Designing a minibinder against ADAMTS-like protein 3

The starting design is an 85-residue minibinder with an N-terminal loop and three helices. The loop runs along a strand of ADAMTS-like protein 3, helix 1 lies across the neighbouring surface, and helices 2 and 3 make smaller contacts.

Target sequence: ASRMTGSDEHGDSGWDAWGTWSDCSRTCGGGASYSLRRCLNGGNCEGKNIRYRTCSNMDCPVESGDFRAQQCSAHNDIRYQGMVYEWIPVPYEPSAACALRCQARGRSLTVELAPKVLDGTRCRADALDMCISGVCQVRY

Starting binder: NEEIELDGNKELTDEELVDLLKQMAMYSLIKRKEKGESLKAAEKIAKENYQFAKENGVDEKDLKELKEYIKKHISSESLEKFLDQ

All structures and binding effects here are predicted by computation, not measured in a laboratory.

Binder E2 and I4 pair their backbones with target T54 and Y52. In helix 1, L20 and M24 rest on target Y34, while Q23, M26 and Y27 gather around target L118. Each round mutates the template, the best design so far.

1. L6→P changes a loop residue resting on target Y52, and L20→V shortens a side chain against target Y34 and I50. The pair is predicted to be beneficial and enters the template. V20 keeps both partners, the P6 backbone hydrogen-bonds to target K48, and binder M24 reaches target S22. Proline may stiffen the loop, or valine may seat the helix closer, but their effects cannot be separated.

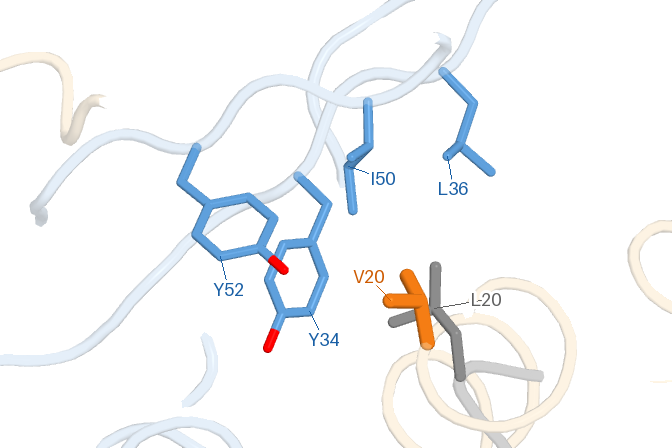
L20→V beside target Y34 and I50, with the old side chain gray, the new one orange and target residues blue. Here and below, any dashes link polar atoms that lie close in one sampled model; a bond that most other predictions lack is treated as absent in the text.

2. I30→V trims a helix 1 residue touching target F67, Q70 and Q71. The prediction is strongly deleterious. The binder cannot be placed reliably on the target, so no contacts are available to explain why.

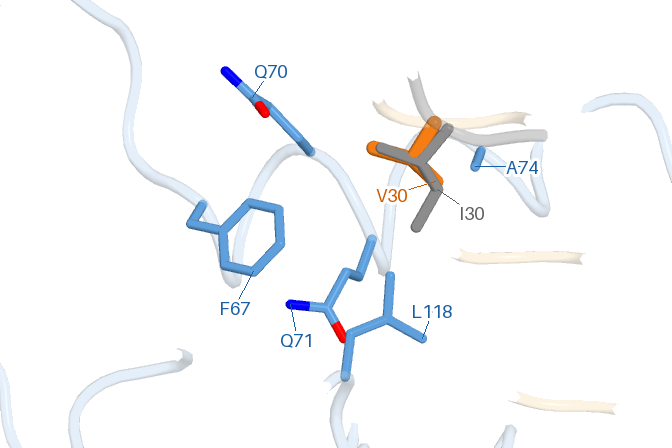
I30→V near target F67, Q70 and Q71.

3. L12→A shrinks a loop residue on target N49 and I50, D19→E lengthens the salt-bridge partner of target K116, and I45→E charges a helix 2 position grazing target D23. Together they are predicted to be deleterious. A12 touches target Y52 instead, and neither glutamate finds a lasting partner. Losing both the leucine's packing and the salt bridge is a likely cause.

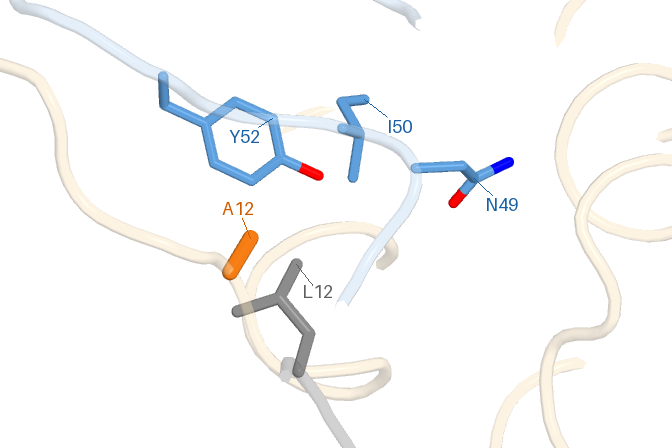
L12→A near target N49, I50 and Y52.

4. I4→F enlarges a residue lying on target Y52, R53 and T54. E11→M replaces an acid that only brushes the target, and Y27→S removes a ring from target C24, S25, Y34 and L118, along with its hydrogen bond to target D119. This set is predicted to be beneficial, and all three mutations carry forward. F4 additionally reaches target A32 and I132, M11 settles against target W15, K48 and N49, and S27 keeps only target S25. New hydrophobic packing along the loop may outweigh the lost tyrosine contacts.

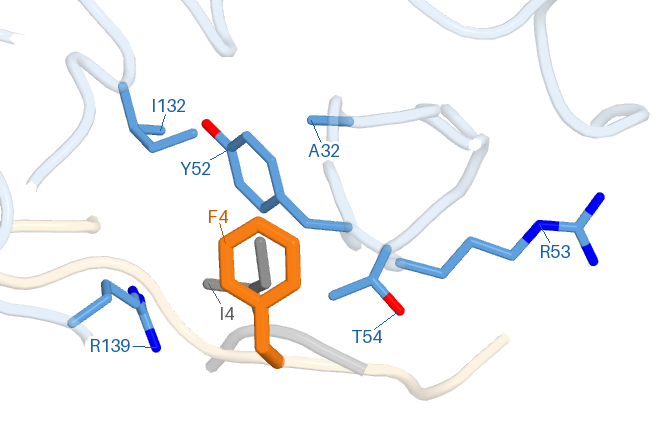
I4→F among target A32, Y52, R53, T54 and I132.

5. L12→W enlarges the residue on target N49 and I50, I30→V trims the one on target Q70 and Q71, and K72→N shortens a helix 3 side chain on target I78. The combination is predicted to be strongly deleterious. V30 keeps its partners, but W12 loses target N49, backbone hydrogen bond included, and N72 scarcely reaches target I78. Tryptophan may be too bulky for the loop to lie flat.

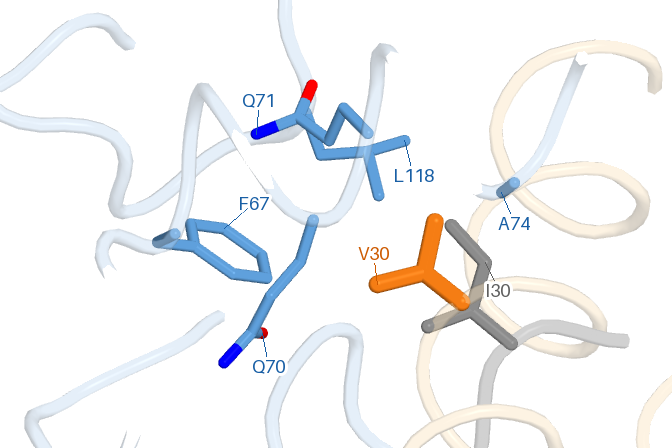
I30→V beside target Q70, Q71 and L118.

6. K31→F replaces a lysine that pairs with target D23 and touches target T27. E55→Q alters a residue hydrogen-bonded to target R38, and K72→I one resting on target I78. A strongly deleterious effect is predicted. F31 lies against target R26 and T27, while Q55 and I72 disengage. The ring's packing probably cannot repay the lost polar interactions.

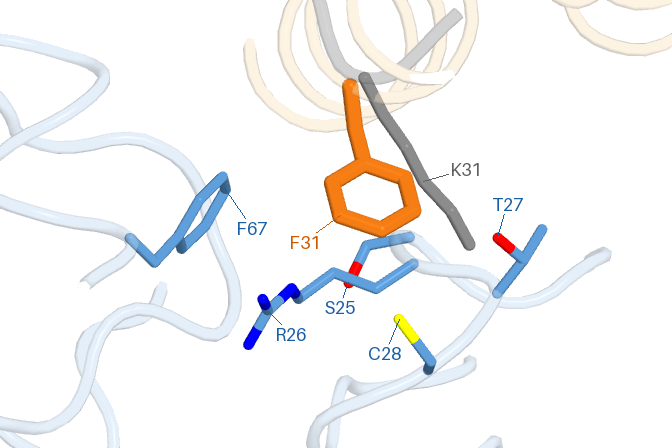
K31→F near target R26 and T27, with the old binder overlaid on the new pose.

7. F4→Y adds a hydroxyl to the ring lying among target A32, Y52, R53, T54 and I132, while D19→N neutralizes the partner of target K116. These mutations are predicted to be strongly deleterious. Y4 holds only target Y52, and N19 loses the salt bridge. The hydroxyl may suit the partly hydrophobic site poorly, though the missing charge could matter as much.

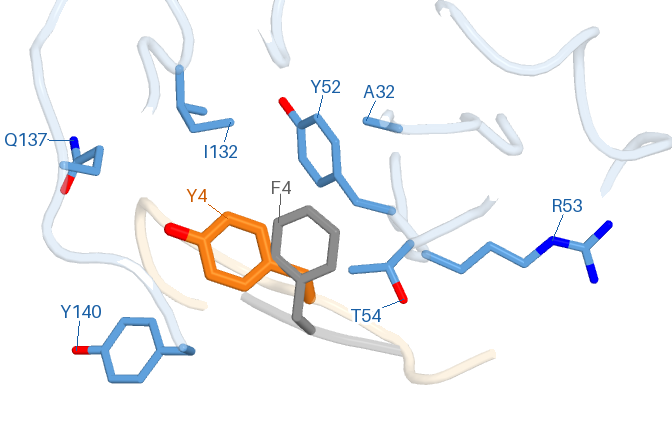
F4→Y among target A32, Y52, T54 and I132.

8. P6→F puts an aromatic ring where proline touches target Y52 and I132. It is predicted to be deleterious. F6 retains only target Y52, and binder K31 loses its salt bridge to target D23. Proline's compact shape and restricted backbone probably fit this loop better.

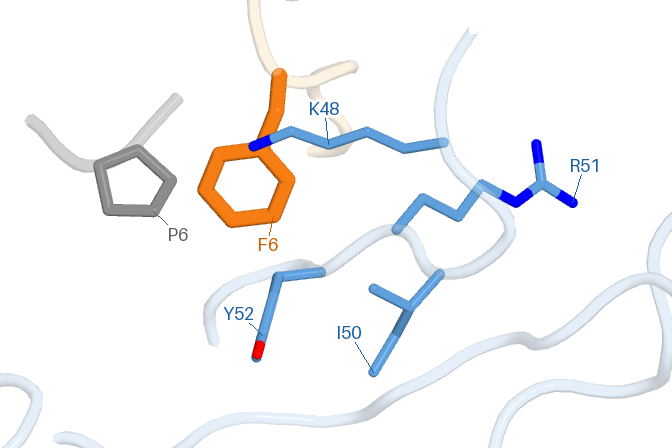
P6→F near target K48 and Y52, with the old binder overlaid on the new pose.

9. E2→D shortens the residue paired with target T54, Q23→N the one hydrogen-bonded to target Y34 and D119, and F52→I the helix 2 residue on target L36. The predicted effect is deleterious. The binder shifts: D2 keeps its backbone pairing, but N23 loses its hydrogen bonds and I52 hardly reaches target L36. Reduced reach at several sites may unseat the helices.

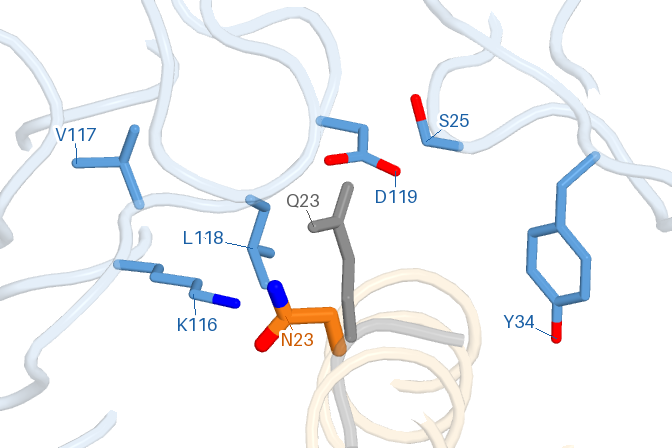
Q23→N near target Y34, L118 and D119.

10. F4→A removes the ring that spans target A32, Y52, R53, T54 and I132. This mutation is predicted to be deleterious. A4 only skims the surface, and binder positions 2 and 4 both lose their backbone pairing. The ring therefore seems to hold the surrounding loop against the target strand.

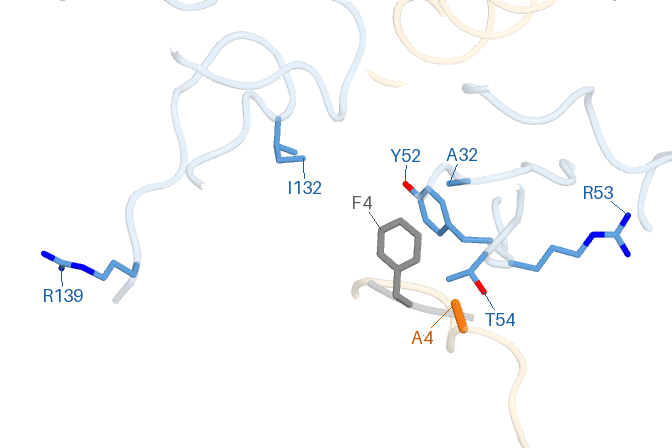
F4→A among target A32, Y52, R53 and I132.

11. I30→V, alone on the current template, removes a methyl group beside target Q70 and Q71. It is predicted to be beneficial and is kept. V30 retains both partners and, like binder S27, gains target L118, while binder K33 hydrogen-bonds to the backbone of target A74. The contrast with round 2 shows that context matters. Perhaps replacing the bulky binder Y27 lets the helix settle closer, although positions 4 and 11 also differ.

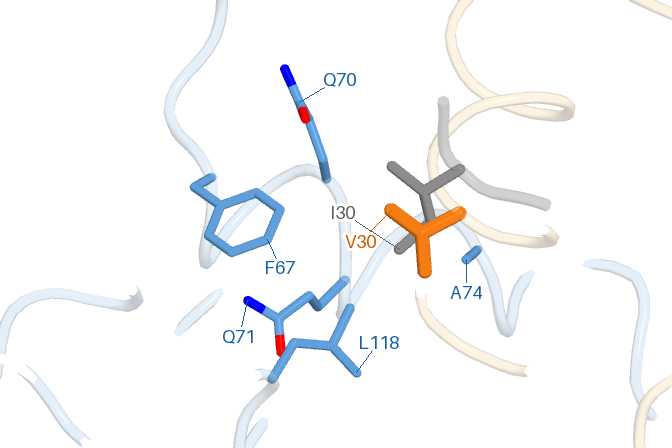
I30→V among target Q70, Q71, A74 and L118.

12. Q23→N shortens the amide contacting target Y34, L118 and D119. The prediction is neutral, and the template stays. N23 gives up target L118 but hydrogen-bonds to target Y34 and the D119 backbone, which apparently compensates. This hints that the trouble in round 9 involves the other mutations or the earlier template.

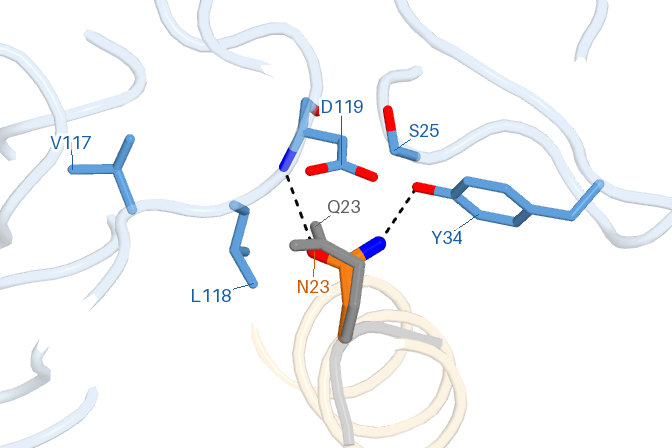
Q23→N beside target Y34, L118 and D119.

13. N9→G deletes a loop side chain touching target K48, and N56→Q lengthens one on target R38. The pair is predicted to be neutral and is not adopted. G9 largely releases target K48, Q56 stays on target R38, and the binder P6 backbone gains a hydrogen bond to target Q137. These small changes may cancel or simply matter little.

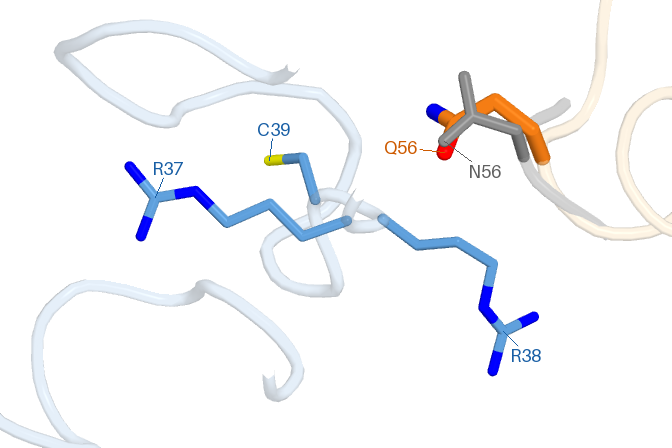
N56→Q beside target R37, R38 and C39.

14. E3→D shortens an acid that touches target W21 and pairs with target R51. S27→L adds bulk at target S25 and L118, and F52→V takes a ring off target L36 and R38. Together they are predicted to be strongly deleterious. L27 keeps its partners, but D3 disengages, V52 only grazes target L36, and the loop's backbone pairing with target Y52 and T54 disappears. Loosening the loop and helix 2 at once probably accounts for the cost.

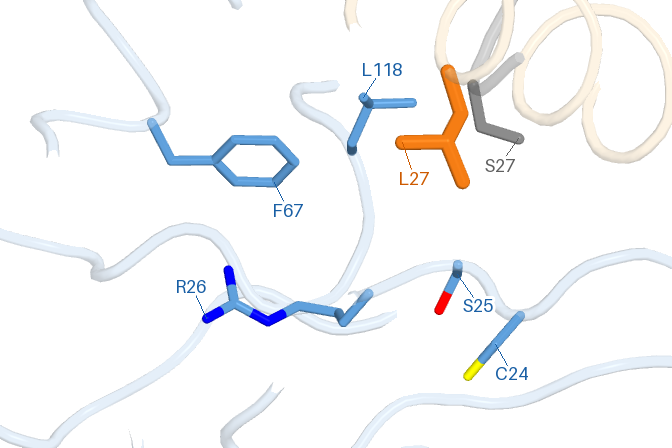
S27→L near target S25, F67 and L118.

15. E5→D shortens the loop acid paired with target K48. The change is predicted to be neutral and is left out. D5 preserves the salt bridge, suggesting that charge matters more than length here. Elsewhere, binder D7 gains target Y52 as binder E3 loses its bridge to target R51.

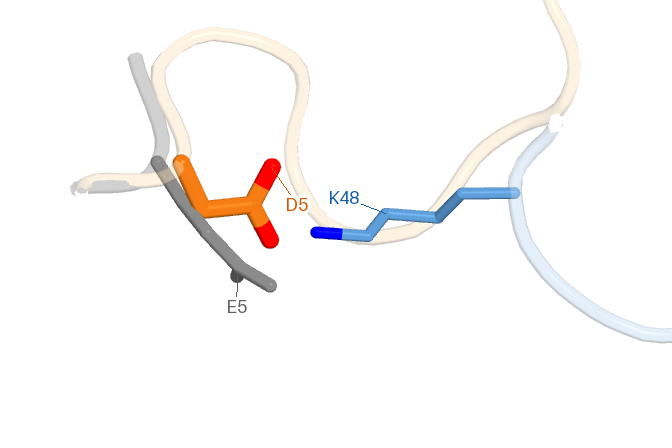
E5→D beside target K48.

16. E3→Q removes the charge facing target R51, and E34→D shortens a helix 1 residue on target Q70. A neutral effect is predicted, leaving the template unchanged. Q3 still rests on target W21, while D34 has no stable partner. The salt bridge at position 3 appears dispensable, though a restored one between binder K31 and target D23 may mask its loss.

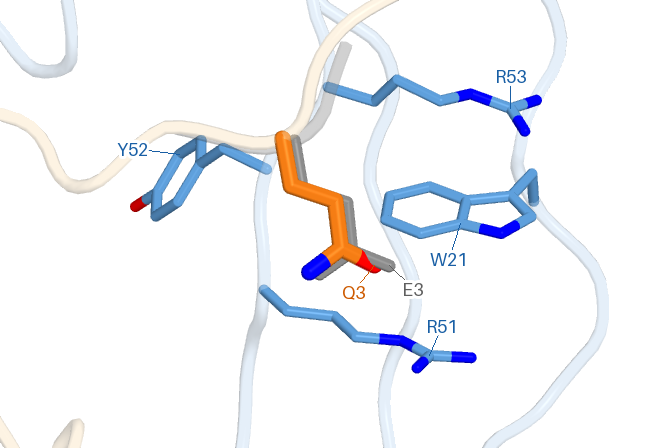
E3→Q near target W21 and R51.

17. N9→G, Q23→N and N56→Q combine rounds 12 and 13, at residues touching target K48, the target Y34/L118/D119 patch and target R38, respectively. The set is predicted to be neutral and is not retained. G9 makes little contact, N23 hydrogen-bonds to target Y34 and D119, and Q56 keeps target R38. Both amide sites seem to tolerate either length.

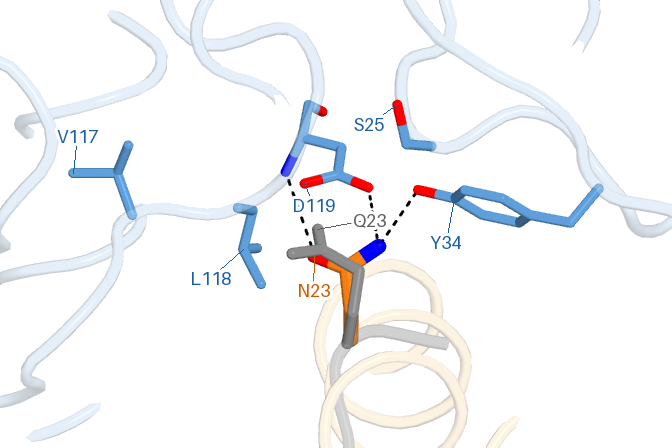
Q23→N among target Y34, V117, L118 and D119.

18. V30→N places a polar amide where valine meets target Q70, Q71 and L118. It is predicted to be deleterious. N30 makes no lasting contact, and binder F4 and P6 lose some packing too. The site probably favors a nonpolar group against the leucine and the glutamines' carbon stems.

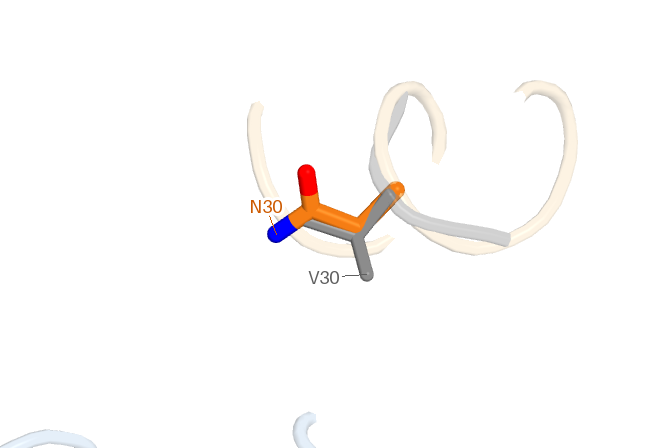
V30→N with the old binder overlaid on the new pose and no target residue close enough to draw.

The best design is the template from round 11, carrying I4→F, L6→P, E11→M, L20→V, Y27→S and I30→V. It is predicted to be far better than the start, and its interface is modelled with confidence.

Final binder: NEEFEPDGNKMLTDEELVDVLKQMAMSSLVKRKEKGESLKAAEKIAKENYQFAKENGVDEKDLKELKEYIKKHISSESLEKFLDQ

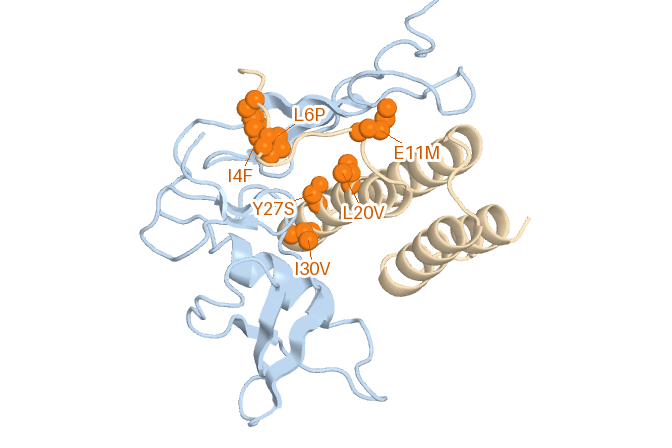
The final complex, with the target pale blue, the binder pale orange and side chains that differ from the start as orange spheres.

The predictions favor a binder whose N-terminal loop pairs with the target strand at Y52 and T54, supported by phenylalanine at binder position 4 and proline at 6. On helix 1 they favor a hydrogen-bonding amide at 23 and a nonpolar residue at 30, with valine preferred only once F4, M11 and S27 are present. Either acid serves at position 5.

Grouped mutations give weaker support for hydrophobic binder residues M11, L12, V20 and F52, and for binder D19 facing target K116. The predictions argue against alanine at 4, phenylalanine at 6 and asparagine at 30. Less directly, they also disfavor tyrosine at 4, a much smaller or larger residue at 12, and the loss of the ring at 52.